Designing a minibinder for a Vibrio N-acetyltransferase

The target is an N-acetyltransferase from Vibrio.

Target sequence: MQDKRVKGVYSSYFQFNNERTLSTDVKSELFSSEFEGCSVFIDNTRKYDNQIIIHGVCTIGDLESHLGLYKHDFSPEISIEPQAITNELKAWLSSSEFVPAYEHEFLELRAVNYVAHEEVSEEVTVERWTHDNVDAFLTLLKTSGLECSDEIWDKKRSFYCTDTFRCYVAKINGEPCAWATSFV

Starting binder: MKKKKLVVAPEEDEDGNKYVVIALVDEDKKTAKIVLVIEDDAVVFVDPKLIGELYGEEVVKVLETFR

In silico complex, binder last:
């Protein structure tokens, strides 16, 4: 039985990331579709955000047809769920010049399962920033070498520090030094 | 190479939403990395092999307590 929660969250997050990116102000042209046991994501405005996810049975002929929809410089990553792996699929991927890149195994974590730990650092605080802090959040991102023009930020700032895209900031002695984001 | 301090802390935002922060802190350099935030209203999926490679096996052991 597939875990539809993971699939649905990934698809929504993928589309959201294409829209919120600070690397370009080109409007996302994400096309997504489903065929057989596969999900397809095509965006010819995003060089690195193209993907085919194989989560069930699909035919090689249909995979080849969908692979042909990608422009040369926008070739997709192909992700394969364990139950969909076959020797035929592996052979086809190899003959198509795909190489294995990474294997993931996921743990499901919930905050309710938290067991109190005795060690707490008073030098580090973490807080969730709100949209009132959004311009300061960009400043923090730039400390890691992010380049983002004012024009792009003007178009994208509304995605950040919101109820659905939560931005957390770590402070040491009151100074922001790290961040994390969460798409809910 | 100095070992970073592992911090596991429950927190709450201004609206009362609770979350747990897992972070690595280098107190000498005054730097930190947020490994993961686990929100009360969410389920988080993480690859323990990747976490172990990036942050160390002690972090993975802590994450296992949230399963």
């Amino acid at each position: 039985m597939q875990d539809k929660r993971v699939k649905g969250v990934y698809s929504s997050y993928f589309q959201f990331n294409n829209e919120r990116t600070l690397s370009t102000d080109v409007k996302s042209e994400l096309f997504s579709s489903e065929f057989e046991g596969c999900s397809v994501f095509i965006d010819n405005t995003r060089k690195y955000d193209n993907q085919i996810i194989i989560h069930g049975v699909c035919t090689i002929g249909d995979l080849e047809s969908h692979l042909g929809l990608y422009k040369h410089d926008f070739s997709p990553e192909i992700s394969i769920e364990p139950q969909a792996i076959t020797n035929e699929l592996k052979a086809w991927l190899s003959s198509s010049e795909f190489v294995p890149a990474y294997e993931h195994e996921f743990l499901e974590l919930r905050a309710v399962n938290y067991v109190a730990h005795e060690e707490v650092s008073e030098e580090v605080t973490v807080e969730r920033w709100t949209h009132d802090n959004v311009d300061a959040f960009l400043t923090l991102l730039k400390t890691s070498g992010l380049e983002c023009s004012d024009e792009i930020w003007d178009k994208k700032r509304s995605f950040y520090c919101t109820d659905t895209f939560r931005c957390y900031v770590a402070k040491i002695n009151g100074e922001p030094c790290a961040w994390a984001t969460s798409f809910v | 190479m100095k070992k970073k301090k592992l911090v596991v802390a429950p927190e709450e935002d201004e609206d009362g939403n609770k979350y747990v922060v897992i972070a690595l802190v280098d107190e000498d350099k005054k730097t930190a990395k947020i490994v993961l935030v686990i929100e009360d209203d969410a389920v988080v999926f993480v690859d323990p092999k990747l976490i172990g490679e990036l942050y160390g096996e002690e972090v993975v052991k802590v994450l296992e307590t949230f399963r």

All structures here are modeled, so read every effect on binding as a prediction, not a measurement.

Q: Taking the starting binder as the baseline, what happens with serine in place of its Asp47 and valine in place of its Leu63?

A: The predicted effect is strongly negative, with no reliable placement on the target. Loop residue Asp47 hydrogen-bonds to target His104, and helical Leu63 rests on target Leu109. Shorter side chains may fail to reach them.

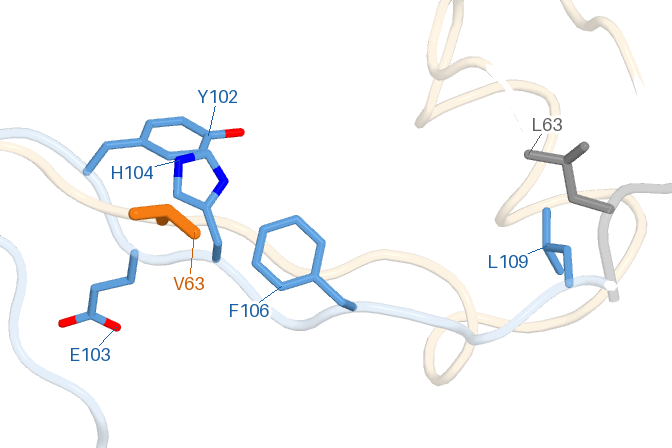
Valine in place of Leu63, overlaid on the baseline pose near target Phe106 and Leu109, with old side chains gray, new ones orange and target residues blue. Dashes in these pictures mark polar contacts in a single prediction; some don't hold up in repeat predictions, and the text doesn't count them.

Q: What about tryptophan in place of the binder's Ile38 and leucine in place of Val46?

A: This mutant is predicted to bind much more weakly, and its position is uncertain. Strand residue Ile38 lies against target residues 109–111, while Val46 pairs backbones with target Leu107. Extra bulk could pry these segments apart.

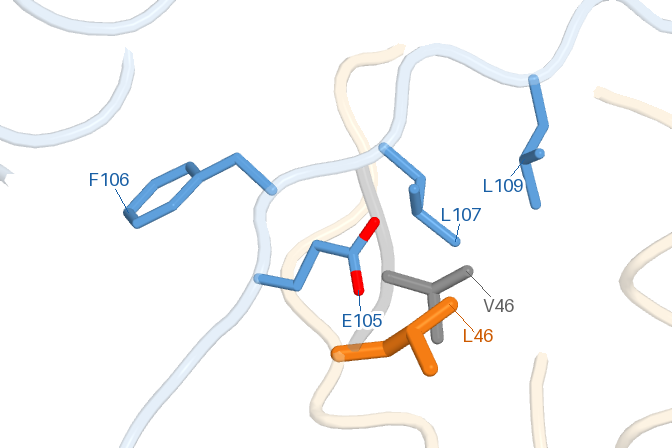
Leucine in place of Val46, near target Leu107 and Leu109.

Q: Suppose the binder has asparagine in place of Val25, tyrosine in place of Glu27 and isoleucine in place of Lys30?

A: The predicted effect is sharply negative, and docking is unresolved. Val25 touches target Val124, and Lys30 touches target Ile172. Disturbing these strand contacts may outweigh removing Glu27's repulsion from target Glu123.

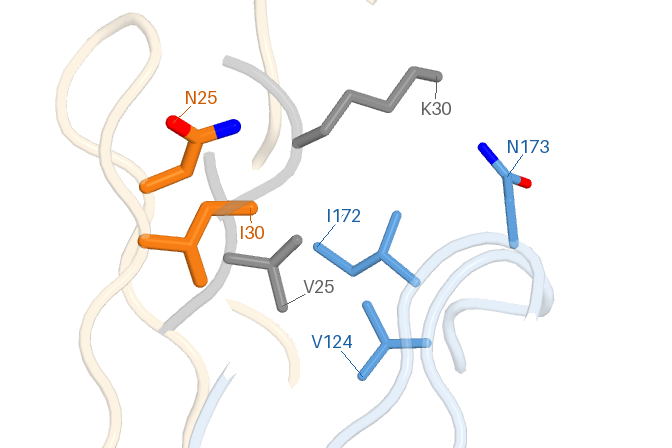
Isoleucine in place of Lys30 and asparagine in place of Val25, overlaid on the baseline pose near target Val124 and Ile172.

Q: How does the binder fare with leucine in place of Asp13, glutamate in place of Lys30 and leucine in place of Phe45?

A: It is predicted to bind far more weakly, without a dependable arrangement. Leucine cannot keep Asp13's salt bridge to target Arg128, position 30 reverses charge, and the ring against target Val6, Phe106 and Glu108 disappears. Their separate costs are unknown.

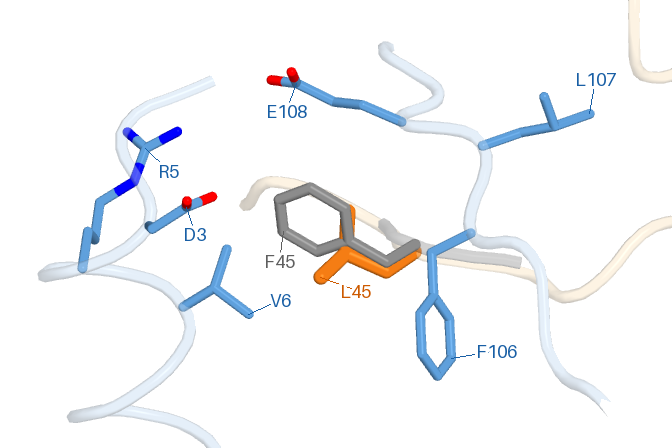
Leucine in place of Phe45, near target Val6, Phe106 and Glu108.

Q: And with isoleucine in place of the binder's Val8, lysine in place of Asn17 and lysine in place of Leu50?

A: The predicted effect is roughly neutral, so the baseline stays. Ile8 still touches target Tyr114, and Lys50 makes no lasting contact. Lys17 bridges to target Asp163 but approaches target Arg128 and Arg166, while binder Glu39 loses its bridge to Arg166. These changes may cancel.

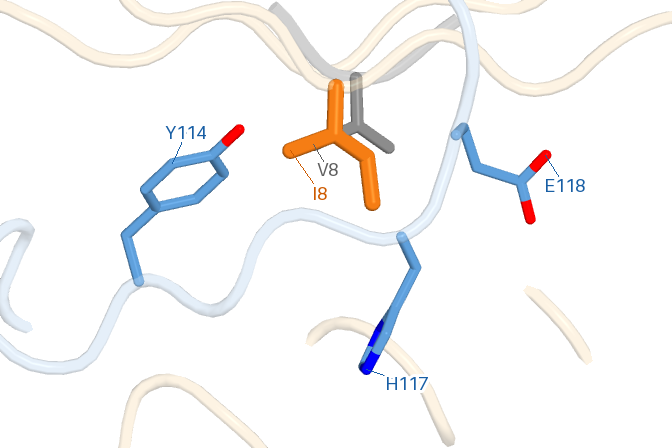
Isoleucine in place of Val8, near target Tyr114, His117 and Glu118.

Q: What follows from glutamine in place of the binder's Lys5, glutamine in place of Phe66 and threonine in place of Arg67?

A: A large negative effect is predicted, with no trustworthy complex. Lys5 touches target Glu119, Arg67 touches target Leu107, and helical Phe66 sits against target Leu109 and Tyr114. Polar glutamine probably suits that last, greasy patch poorly.

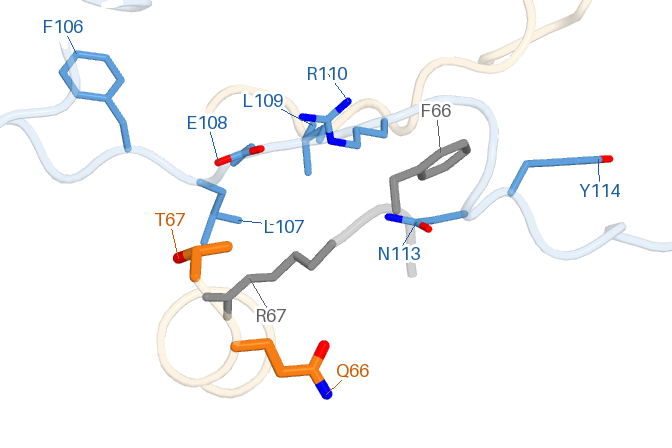
Glutamine in place of Phe66 and threonine in place of Arg67, overlaid on the baseline pose near target Leu107, Leu109 and Tyr114.

Q: What if the binder carries leucine in place of Val37 and tyrosine in place of Phe66?

A: It is predicted to bind much more weakly, its placement again unclear. Val37 meets target Tyr168, and leucine favors strands less. Tyrosine adds a hydroxyl that may fit badly near target Leu109. Either could be responsible.

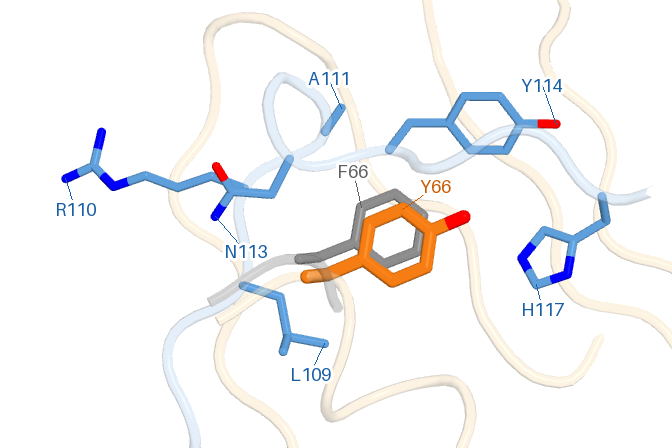
Tyrosine in place of Phe66, near target Leu109 and Tyr114.

Q: How about aspartate in place of the binder's Asn17 and phenylalanine in place of Leu63?

A: The predicted effect is heavily negative, and no clear binding mode emerges. Asn17 only grazes target Arg128. With both smaller and larger replacements appearing in weakened mutants, Leu63 may be well sized for target Leu109.

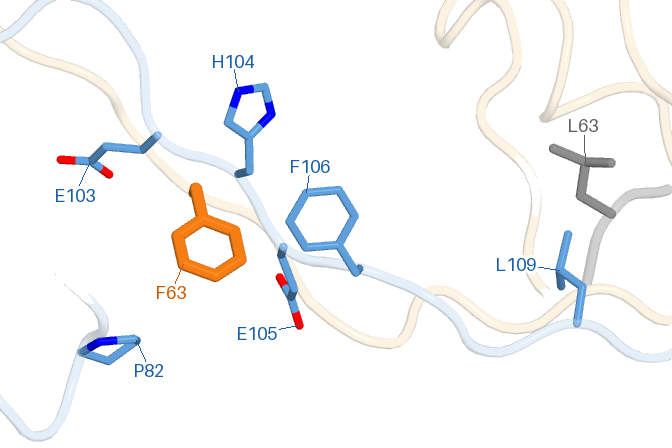
Phenylalanine in place of Leu63, overlaid on the baseline pose near target Phe106 and Leu109.

Q: What comes of alanine in place of the binder's Glu14 and valine in place of Glu39?

A: The mutant is predicted to bind far more weakly and cannot be positioned reliably. Glu14 merely brushes target Thr130. Loop residue Glu39 bridges to target Arg166 and hydrogen-bonds to target Tyr168 and Ser182, polar surroundings that may disfavor valine.

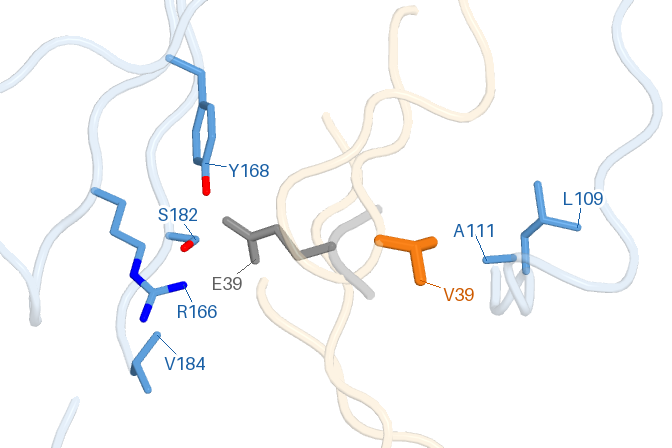
Valine in place of Glu39, near target Arg166, Tyr168 and Ser182.

Q: What does the binder do with arginine in place of Glu11 and lysine in place of Thr65?

A: It is predicted to bind more tightly and becomes the baseline. Both old residues hardly reach the target. Now strand residue Arg11 hydrogen-bonds to the backbone of target Val126, and helical Lys65 to target His117. Longer reach plausibly helps, although binder Val20 loses contact with target Tyr114.

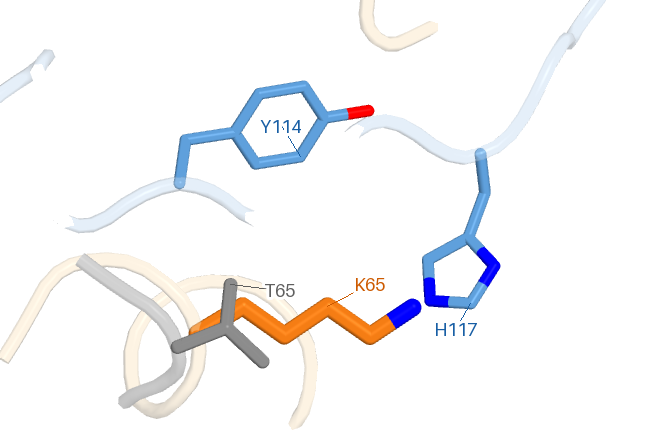
Lysine in place of Thr65, near target Tyr114 and His117.

Q: What about serine in place of the binder's Glu39 and lysine in place of Leu50?

A: The predicted effect is positive, and both carry forward. Ser39 gives up glutamate's polar bonds and only skims target Ala111, while Lys50 has no persistent partner. Binder Asp15 gains a salt bridge to target Arg128, but Ile34 and Val43 lose some packing, so contacts explain little. Position 39 may need polarity more than charge.

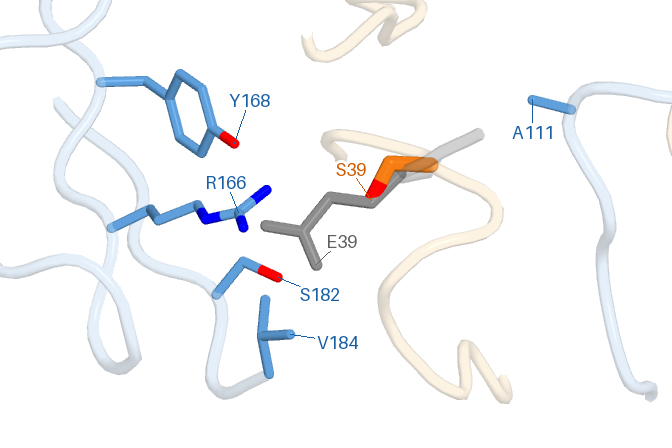
Serine in place of Glu39, near target Ala111, Arg166 and Ser182.

Q: Suppose the binder has phenylalanine in place of Glu27 and glutamate in place of Ala32?

A: A steeply negative effect is predicted, leaving the docking uncertain. Phenylalanine removes a like charge near target Glu123, but glutamate may be too large and polar for the strand position beside target Ile172, Cys177 and Ala178.

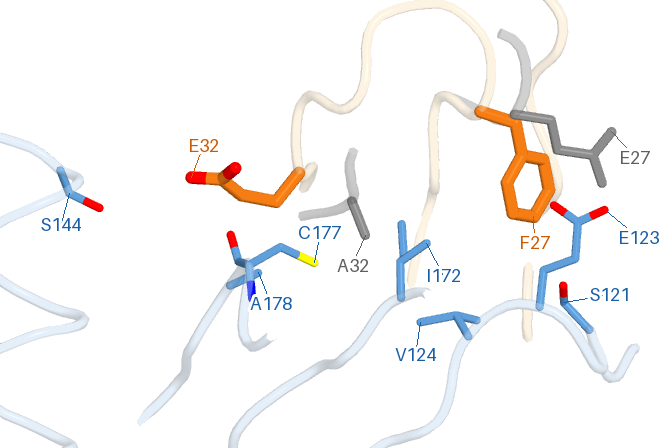
Glutamate in place of Ala32 and phenylalanine in place of Glu27, overlaid on the baseline pose near target Glu123 and Ile172.

Q: And isoleucine in place of the binder's Asp13, alanine in place of Val25 and arginine in place of Lys65?

A: This mutant is predicted to bind much more weakly, with no settled position. Isoleucine cannot bridge to target Arg128, and alanine offers target Val124 less surface. Arginine keeps the charge of Lys65, which now leans on target Tyr114, so the other substitutions seem likelier causes.

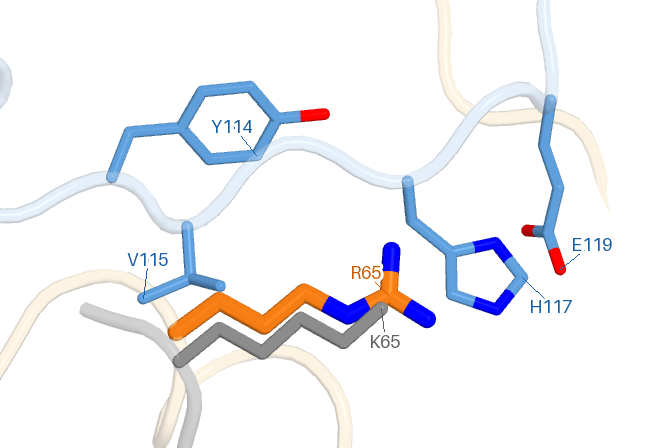
Arginine in place of Lys65, near target Tyr114 and His117.

Q: What happens with glutamine in place of the binder's Lys5 and proline in place of Ile34?

A: The predicted effect is severely negative, and the complex is poorly defined. Lys5 makes only glancing contact here, whereas Ile34 nestles against target Ala170, Ala178, Trp179 and Ala180. Proline probably distorts the strand and spoils that fit.

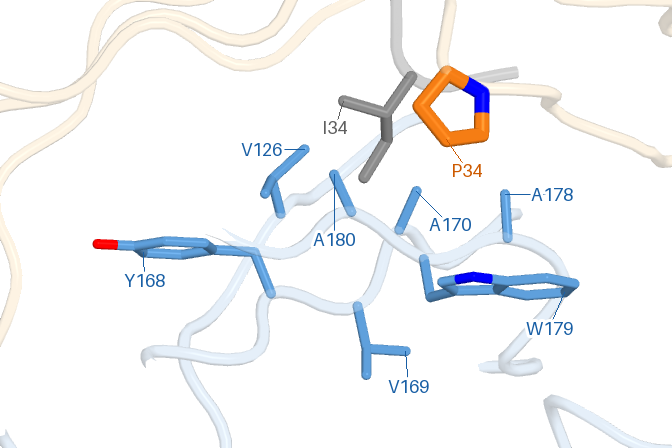
Proline in place of Ile34, near target Ala170, Trp179 and Ala180.

Q: How does the binder fare with proline in place of Leu6, valine in place of Ala23 and leucine in place of Phe45?

A: It is predicted to bind more tightly, giving a new baseline. Position 6 stays clear of the target, Val23 now brushes target Val124 and Val126, and Leu45 retains only target Glu108 among the ring's partners. Binder Ala32 gains packing on target Ile172, and Ile34 on target Tyr168 and Val169. The strands may seat better, though no substitution earns individual credit. Leu45 alone probably does not explain its earlier mutant's decline.

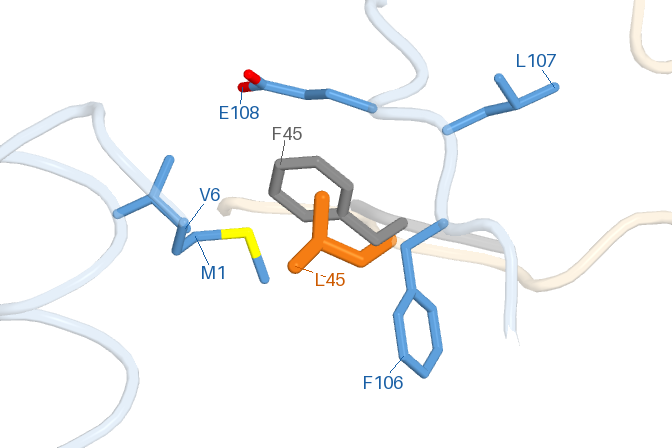
Leucine in place of Phe45, near target Phe106 and Glu108.

Q: What follows from isoleucine in place of the binder's Ala42 and leucine in place of Val44?

A: The predicted effect is strongly negative. In this loop, Ile42 gains contact with target Val184 while binder Asp41 loses it. Leu44 keeps its backbone bond to target Leu109 but no longer packs against it. Added bulk may unsettle the loop.

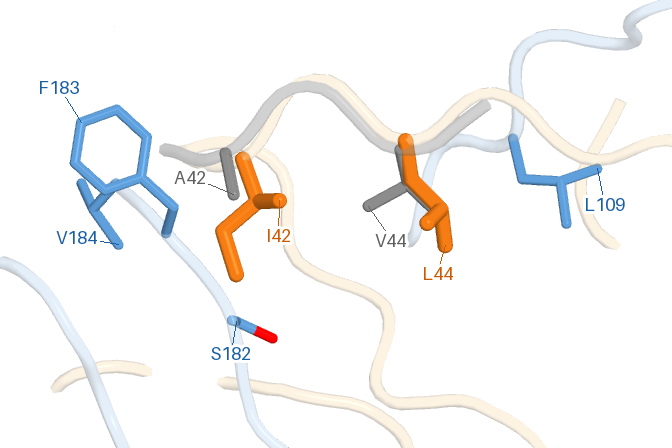
Leucine in place of Val44 and isoleucine in place of Ala42, near target Leu109 and Val184.

Q: What about asparagine in place of the binder's Lys30, glutamine in place of Asp47 and tryptophan in place of Phe66?

A: The mutant is predicted to bind far more weakly. Asn30 loses the salt bridge Lys30 now makes with target Glu123, while Gln47 still bonds to target His104. Trp66 keeps the packing on target Leu109 and Tyr114 and bonds to target Asn113, but binder Arg67 loses its bond there. The lost bridge or larger ring may be costly.

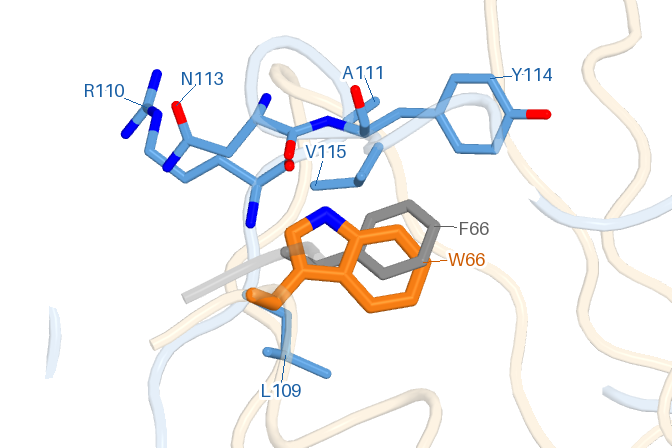
Tryptophan in place of Phe66, near target Leu109, Asn113 and Tyr114.

The best design carries Pro6, Arg11, Val23, Ser39, Leu45, Lys50 and Lys65. It is predicted to bind much more tightly than the start, with a confidently modeled interface.

Final binder: MKKKKPVVAPREDEDGNKYVVIVLVDEDKKTAKIVLVISDDAVVLVDPKKIGELYGEEVVKVLEKFR

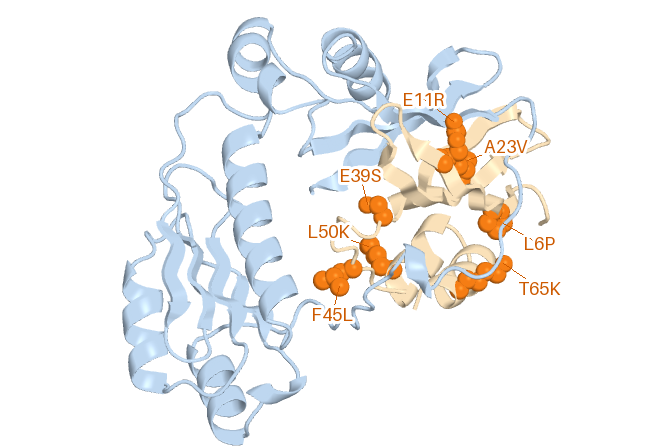
The final complex, with the target pale blue, the binder pale orange and substituted side chains as orange spheres.

The predictions favor a closely fitted hydrophobic interface: binder Ile34 against target Ala170 and Trp179, Val25 against target Val124, and Ile38, Val44, Val46 and Phe66 around target Leu109, with positions 44 and 46 pairing backbones with the target. At the edges, they favor acidic Asp13 and Asp15 facing target Arg128, basic Lys30 facing target Glu123, long side chains at 11 and 65, and a small polar residue at 39.

They disfavor proline at 34, charge at 32, hydrophobic replacements at 13, extra bulk at 38 and 42–46 beyond the final residues, and replacing Leu63 or Phe66. Every mutant combines substitutions, so these single-position preferences remain inferences.